Designing a nanobody against a fungal PARP catalytic domain

The target is a PARP catalytic domain-containing protein from the Aspergillaceae, and the sequence here may be just one domain of it. The site is made mostly of loops, beside a helical patch that presents lysine, isoleucine and tyrosine side chains.

Target sequence: MFKSEWKHPKTKGKLVSIYVVKNAKNPRLKLRFHGTQRACMIGNGSLQPCDNIECYLCSILKKGFSTNHANAGSMFGAGIYSSVVSSKADIYSRNHHIRSHAHVLILCGVDAGYSVDMKAAGNPGPCDSVEGLTKAEGGQLEYPETVVYDPARIKPLGLVVYTREGWTPR

Starting nanobody sequence: DVQLQESGGGLVQAGGSLRLSCAASGSIDDFIDVGWWRQAPGKEREFVARIQAGEDPVLADSVKGRFTISIDSAENTLALQMNRLKPEDTAVYYCFANEGITYWGQGTQVTVSS

Folding the sequences together gives this model.
Amino acid sequence: MFKSEWKHPKTKGKLVSIYVVKNAKNPRLKLRFHGTQRACMIGNGSLQPCDNIECYLCSILKKGFSTNHANAGSMFGAGIYSSVVSSKADIYSRNHHIRSHAHVLILCGVDAGYSVDMKAAGNPGPCDSVEGLTKAEGGQLEYPETVVYDPARIKPLGLVVYTREGWTPR
Amino acid sequence: DVQLQESGGGLVQAGGSLRLSCAASGSIDDFIDVGWWRQAPGKEREFVARIQAGEDPVLADSVKGRFTISIDSAENTLALQMNRLKPEDTAVYYCFANEGITYWGQGTQVTVSS
């Protein structure tokens, strides 16, 4: 799943490990990848979430998702963004002030509810989720995005630890 | 914090061209995405264009074929080349940069007279 959903041609992710944080037996949950800021060495041999306020990844693992870091300038508004495409989520994965060769994505379960397809940037109106459509689907995105606006609709289920070919810490 | 400074706005006749520039205090190549939104008086802010790391640029349908977005890594600037301008392109143009937090410039006015 991780490797088969790496779609971007200019980068290459190499899977290291997958860790299950929660058992996702709910068949209504759609699996998505979520990239965020990682400011600790979680995934480098430890799975213990840290207490660093700048580590958004660990905050999500301990407290769940929130909209506190959502940006109104995003194409579909201030929501929680995820993708079925691992390389799309990788764009949002940032190692912040750490020297790790690893990168980490959150594997998420999404309860989409009433979902609206959007071809172009904008406010979706009343809905539980948005699916950003790709160019192949008549939209503007190269790769799909899923947005939820209620944090209760997205749950962290696991961690995906990987490396990027040719990438090194600065 | 990242500071963004737009330049290149002004008054232009319909059919003309302008080039907007956005200078960033941080390295522009390190952002998740960079781009432009615009806001006409009395209207909601409208997406214009973005460059996201590892992807081809995305442009709004209303500007495709007329606008080009690019990064100049040597000058550490984001540019928006606007050709064949129309009166409906009149707006304040805002540069943005996203690194988990989104930063906005103060905006530059573009006015297209008929």
């Amino acid at each position: 799943m991780f490797k088969s959903e790496w779609k971007h041609p200019k980068t290459k992710g190499k899977l290291v490990s997958i860790y299950v944080v929660k058992n996702a037996k709910n068949p209504r949950l759609k699996l998505r990848f979520h990239g965020t800021q990682r400011a600790c060495m979680i995934g480098n041999g430890s799975l213990q979430p840290c207490d660093n306020i700048e580590c958004y990844l660990c905050s999500i693992l301990k407290k769940g998702f929130s909209t506190n870091h959502a940006n109104a300038g995003s194409m579909f508004g201030a929501g929680i963004y995820s993708s079925v495409v691992s390389s799309k989520a990788d764009i949002y994965s940032r190692n912040h002030h750490i020297r790790s060769h690893a990168h980490v994505l959150i594997l998420c379960g999404v309860d989409a509810g009433y979902s609206v397809d959007m071809k172009a940037a904008g406010n979706p109106g009343p809905c539980d989720s948005v699916e950003g459509l790709t160019k192949a689907e008549g939209g503007q995105l190269e790769y799909p995005e899923t947005v939820v606006y209620d944090p209760a609709r997205i749950k962290p289920l696991g961690l995906v630890v990987y490396t990027r070919e040719g990438w090194t810490p600065r | 914090d990242v500071q963004l400074q737009e330049s290149g706005g002004g008054l232009v006749q319909a059919g003309g061209s302008l080039r907007l520039s956005c200078a960033a205090s941080g390295s522009i190549d390190d952002f998740i995405d960079v781009g432009w939104w615009r806001q006409a008086p009395g209207k909601e802010r409208e997406f214009v264009a973005r460059i996201q790391a590892g992807e081809d640029p995305v442009l709004a349908d209303s500007v495709k074929g007329r606008f080009t977005i690019s990064i100049d890594s040597a000058e550490n600037t984001l540019a928006l080349q606007m050709n064949r301008l129309k009166p409906e392109d009149t707006a304040v143009y805002y540069c943005f940069a996203n690194e988990g937090i989104t930063y906005w410039g103060q905006g530059t006015q573009v006015t297209v007279s008929s």

Numbering runs sequentially along each chain and follows no antibody convention. Mutations are always in the binder, and each trial starts from and is compared with the best design so far. All structures and binding effects here are computed, and only experiments could confirm them.

1. What follows from P to F at position 57, where the CDR2 proline only grazes target K135? Predicted binding is weaker, and proline stays. The variant cannot be placed reliably on the target. Since proline contributes so little contact, its role may be to shape the binder's backbone.

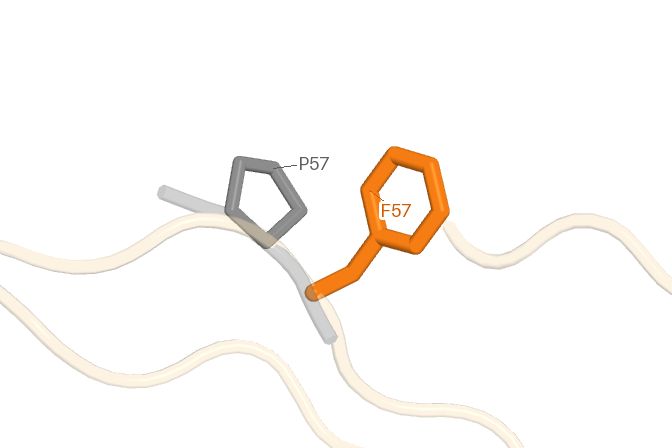
P to F at position 57, with the old side chain gray and the new one orange; target residues are blue in close-ups, but none is near enough here. Throughout, dashed lines are the polar contacts of just the one model drawn; the text goes by what most predictions agree on, which may be fewer bonds.

2. In CDR1, I32 rests against target Y92 and R94. How does I to K at position 32 fare? The mutation is computed to be unfavorable and is dropped. No dependable binding geometry emerges, but a positive charge beside target R94 could be repelled.

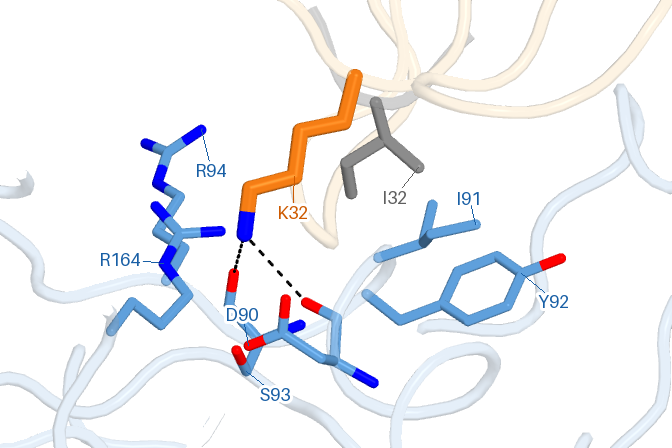
I to K at position 32, with target I91, Y92, R94 and R164.

3. The binder's D56 hydrogen-bonds through its backbone to target E142 and lies against it, bringing two negative charges together. What does D to N at position 56 do? Predicted binding is about the same, so aspartate stays. Asparagine removes the charge conflict and adds a side-chain hydrogen bond to E142; the contacts do not explain why this brings no benefit.

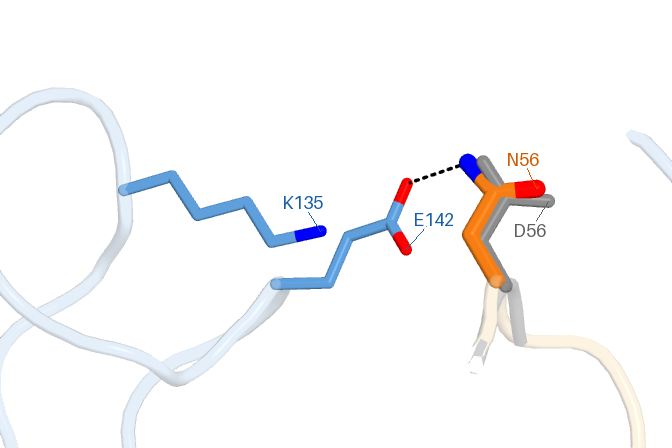
D to N at position 56, with target K135 and E142.

4. What about Q to E at position 52 with D to G at position 56? Q52 hydrogen-bonds to target K88 and Y92 and touches I91, while D56 meets target E142. The pair gives a predicted loss and is discarded. The binder's placement is uncertain, and either the new charge near target I91 or a loop loosened by glycine could be responsible.

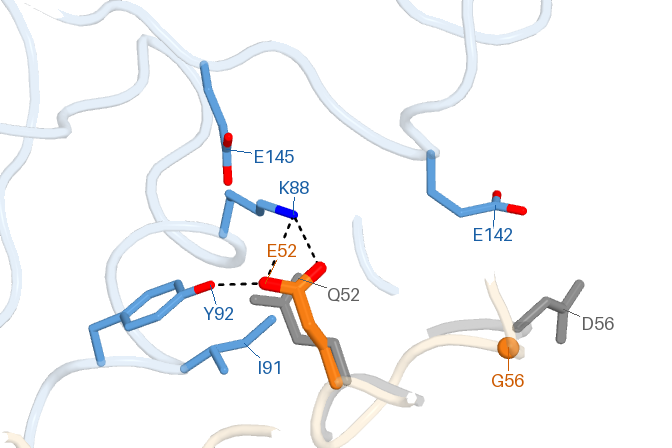
Q to E at position 52 and D to G at position 56, with target K88, I91, Y92 and E142.

5. I32 contacts target Y92 and R94, and the backbone of L59 hydrogen-bonds to target Q140. How does the design respond to I to Y at position 32 with L to S at position 59? Predicted binding weakens, and neither is kept. With no reliable model of the complex, crowding by tyrosine is only a guess, and serine may contribute.

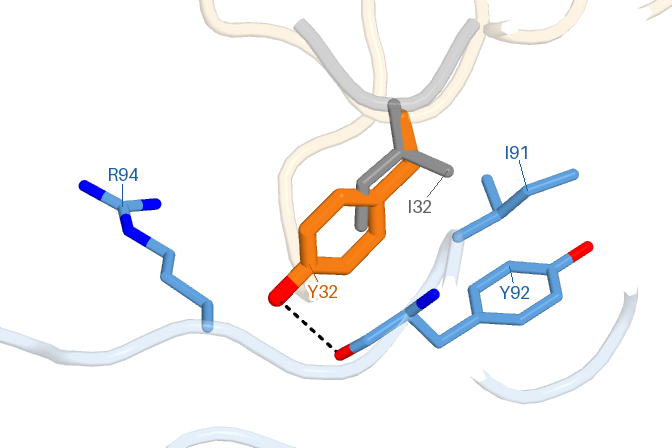
I to Y at position 32, with target I91, Y92 and R94.

6. What comes of R to Q at position 50 with V to F at position 58? R50 lies on target M75, close to the similarly charged K88, and V58 lies on target Q140. The combination is computed to be unfavorable and is set aside. Its contacts are uncertain. Phenylalanine may be too large for valine's space, though this trial cannot separate the mutations.

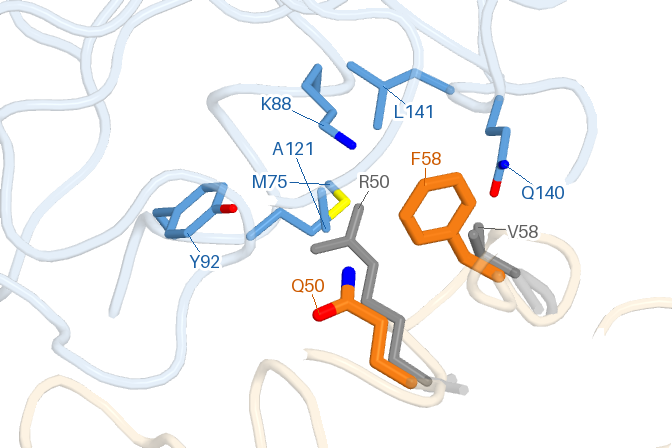
V to F at position 58 and R to Q at position 50, with target M75, K88, Q140 and L141.

7. F31 only brushes target R94, while I32 sits against both R94 and Y92. What is the effect of F to L at position 31 with I to D at position 32? The prediction is essentially unchanged, and the starting design stays. L31 has no lasting contact, and D32 merely skims target I91, R94 and R164. Backbone hydrogen bonds to target R94 and E142 disappear, perhaps offset by new contacts elsewhere with target N123, R94 and Y56.

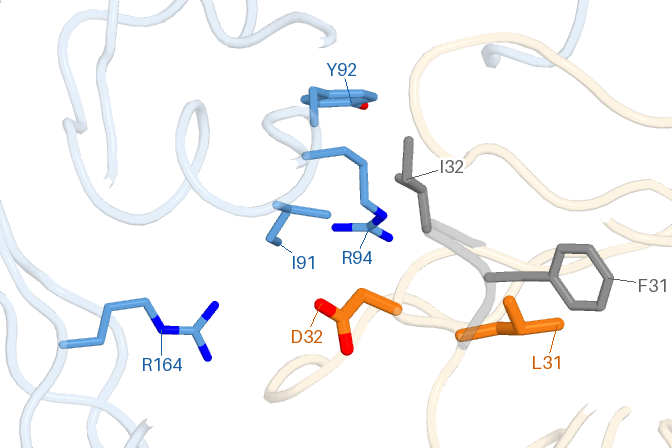
I to D at position 32 and F to L at position 31, with target I91, Y92, R94 and R164.

8. How does Q to R at position 52 turn out, replacing the glutamine that bonds to target K88 and Y92 and touches I91? It is a predicted loss and is not retained. No trustworthy arrangement is found, but a long, positive side chain probably sits poorly beside target K88.

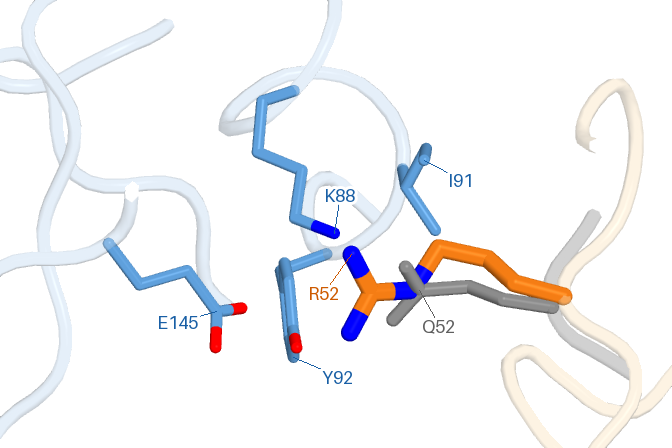
Q to R at position 52, overlaid on the earlier design's pose, with target K88, I91, Y92 and E145.

9. In CDR3, E99 makes only glancing contact with target Q37. What happens with E to Y at position 99? Predicted binding is stronger, making this the best design so far. Y99 settles against target R94, and an aromatic ring's good fit against arginine is a plausible reason. Elsewhere, binder D33 hydrogen-bonds to target Y92 and binder R50 forms a salt bridge with target E145, while binder D30 loses its backbone bond to R94.

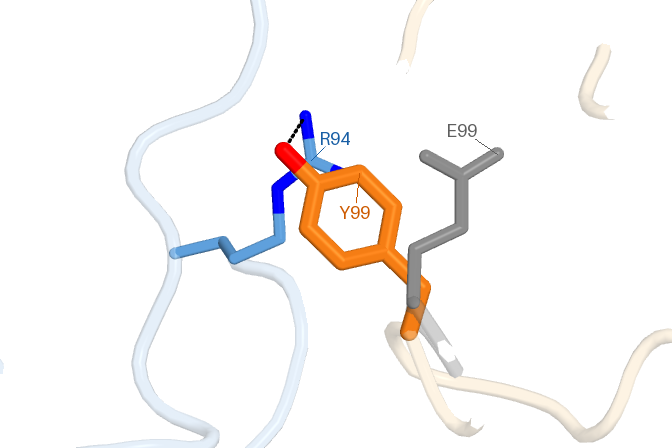
E to Y at position 99, with target R94.

10. What results from G to N at position 54 with L to G at position 59? G54 scarcely reaches target H8 and E142, and the L59 backbone bonds to target Q140. Predicted binding holds about level, and neither is adopted. The binder shifts, with N54 meeting target T11 and G59 losing the bond to Q140, so the changes may cancel.

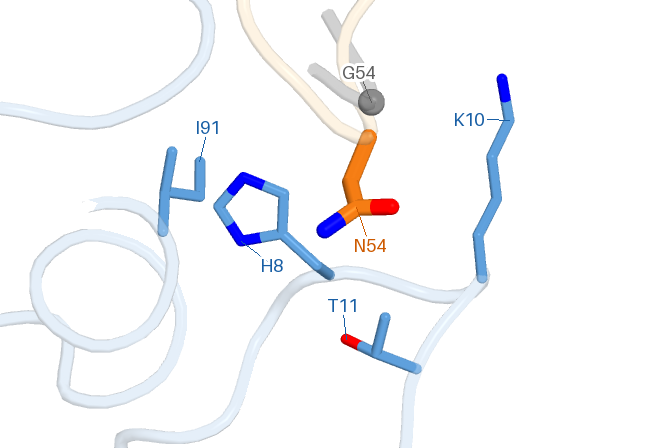
G to N at position 54, with target H8, K10, T11 and I91.

11. D30 now only grazes target R170, as G54 does target H8 and E142. How do D to P at position 30 and G to Y at position 54 fare together? They are computed to be roughly neutral and are left behind. P30 makes no consistent contact, while Y54 touches target T11 and hydrogen-bonds to R164. These added contacts may be too peripheral to matter.

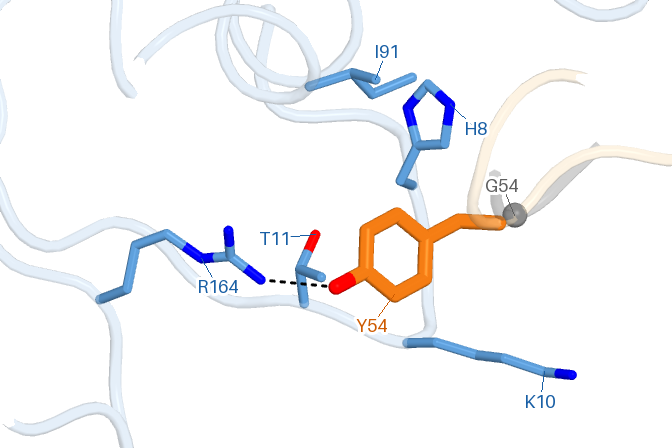
G to Y at position 54, with target H8, T11 and R164.

12. What does Q to L at position 52 with G to F at position 100 bring? Q52 hydrogen-bonds to target K88 and Y92, and G100 hardly reaches target Y56. The result is a predicted gain, and both are carried forward. L52 rests against target K88 and I91, while F100 nestles among target T36, Q37, Y56 and R94. The added nonpolar packing probably outweighs the lost polar contacts, including those to target Y92 and E145, though neither mutation can be credited alone.

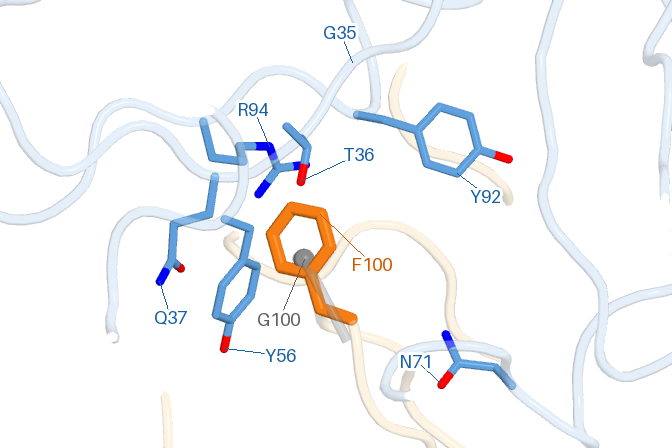
G to F at position 100, with target T36, Q37, Y56 and R94.

13. D56 still bonds through its backbone to the similarly charged target E142, and I101 lightly touches target N71. What follows from D to N at position 56 with I to G at position 101? The pair is computed to be favorable and joins the best design so far. N56 adds a side-chain hydrogen bond to E142, and the G101 backbone bonds to target N71 and the backbone of H69. Binder F96, N98 and F100 also gain contacts with target G73, S74 and N71, respectively. Glycine may let CDR3 lie closer to this loop. Asparagine alone is neutral in trial 3, which points toward glycine, although the background differs.

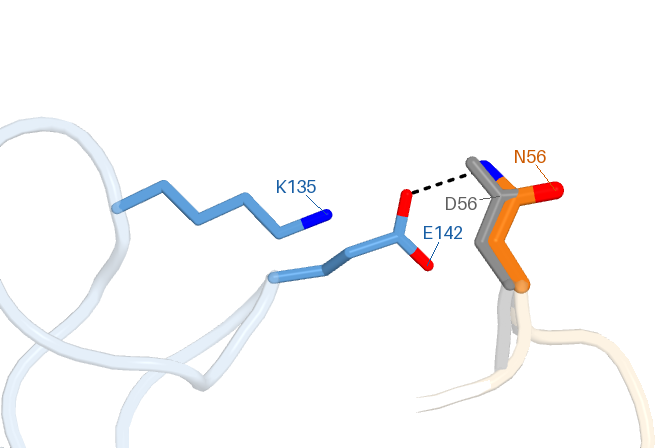
D to N at position 56, with target K135 and E142.

14. How does the design take F to I at position 31 with V to I at position 58? F31 skims target R94, and V58 fits against target M75 and Q140. Predicted binding is far weaker, so both are rejected. I31 has no stable contact, and I58 additionally reaches target L141. Binder F47 loses target M75, and binder F100 loses its backbone bond to target N71. Extra bulk at 58 may disturb the fit, but the contacts do not fully explain so large a drop.

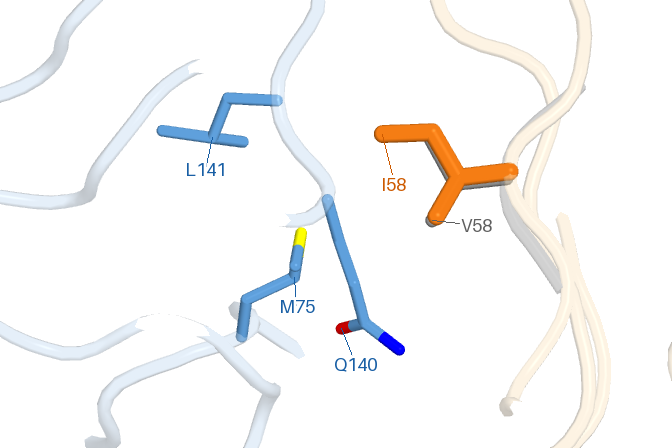
V to I at position 58, with target M75, Q140 and L141.

15. T102 sits against target A72 and hydrogen-bonds to the backbone of A72 and G73. What does T to S at position 102 do? It causes a large predicted loss, and threonine stays. Serine keeps the bond to A72 and engages target N71, but gives up the G73 bond and the packing against A72. Binder F47, N98 and Y99 lose contacts too, suggesting that threonine's methyl group helps hold CDR3 in position.

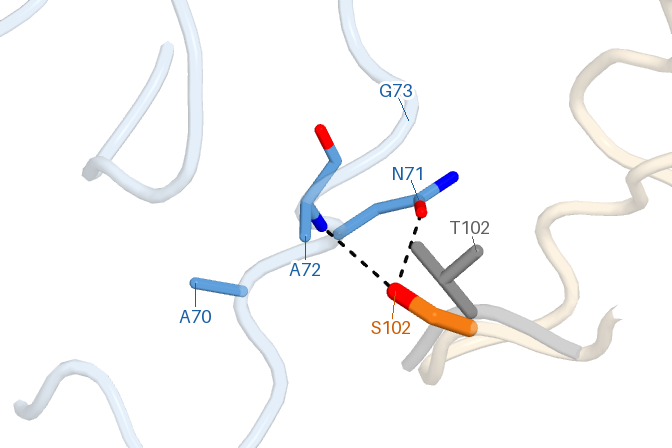
T to S at position 102, with target N71, A72 and G73.

16. What does R to Q at position 50 do alone, given that arginine touches target M75 near the positive K88? Predicted binding hardly changes, so arginine remains. Glutamine keeps the M75 contact and removes the charge conflict, which suggests that charge matters little here. It also makes F58 the likelier cause of the loss in trial 6.

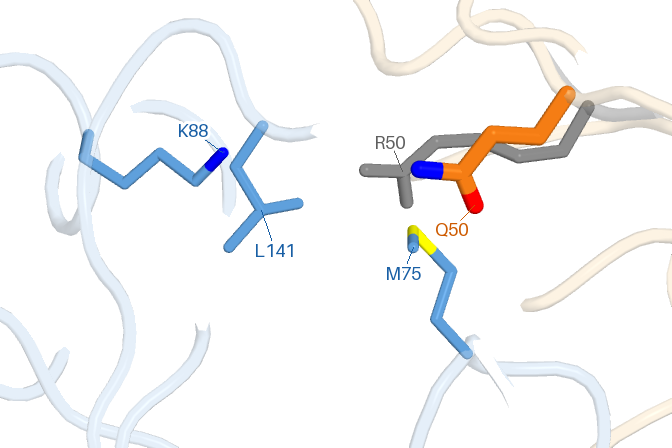
R to Q at position 50, with target M75, K88 and L141.

17. E55 hydrogen-bonds to target H8, forms a salt bridge with K88 and touches I91 and E142, while binder F96 lies on target G73. What comes of E to L at position 55 with F to V at position 96? The pair is computed to be strongly unfavorable and is dropped. The complex cannot be modelled with confidence. Leucine cannot supply glutamate's polar bonds, and valine may fall short of G73; either could account for the result.

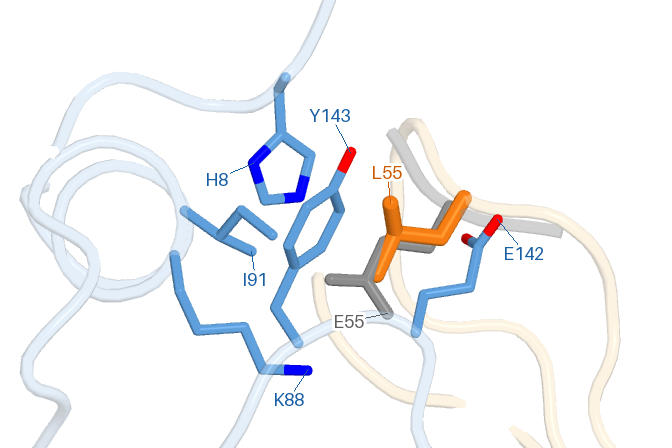
E to L at position 55, overlaid on the earlier design's pose, with target H8, K88, I91 and E142.

The best design overall comes from trial 13 and carries L52, N56, Y99, F100 and G101. Its predicted binding is far stronger than that of the starting nanobody, with moderate confidence in the modelled interface.

Final sequence: DVQLQESGGGLVQAGGSLRLSCAASGSIDDFIDVGWWRQAPGKEREFVARILAGENPVLADSVKGRFTISIDSAENTLALQMNRLKPEDTAVYYCFANYFGTYWGQGTQVTVSS

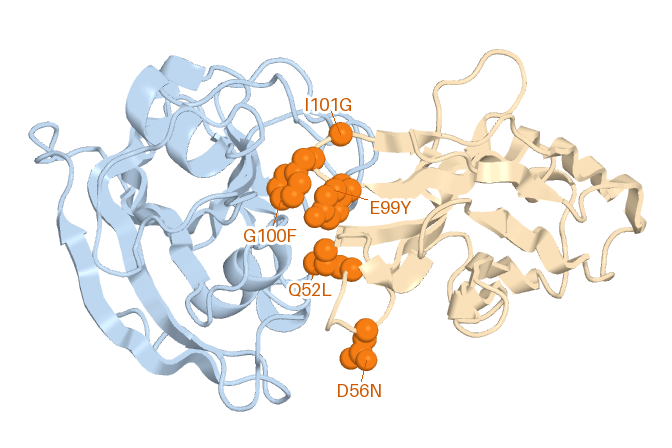
The final complex, with the target pale blue, the binder pale orange and the side chains that differ from the start as orange spheres.

In CDR3, the predictions favor aromatic side chains at 99 and 100, against target R94 and the neighboring T36, Q37 and Y56. They favor glycine at 101 and threonine at 102 for hydrogen bonding along the target loop from H69 to G73, where the binder's framework W37 and W104 also make contact.

In CDR2, the favored arrangement has leucine at 52 against target K88 and I91, glutamate at 55 for target H8 and K88, asparagine at 56 beside target E142, proline at 57, and a compact valine at 58 against target M75 and Q140. Support for the choices at 52, 55, 56, 58, 100 and 101 comes from paired mutations and is less certain.

The predictions argue against positive side chains at 32 and 52, phenylalanine at 57 and serine at 102, and more tentatively against enlarging 58 or replacing E55 and F96 together. The changes tried at 30 and 54, and glutamine alone at 50, make little computed difference.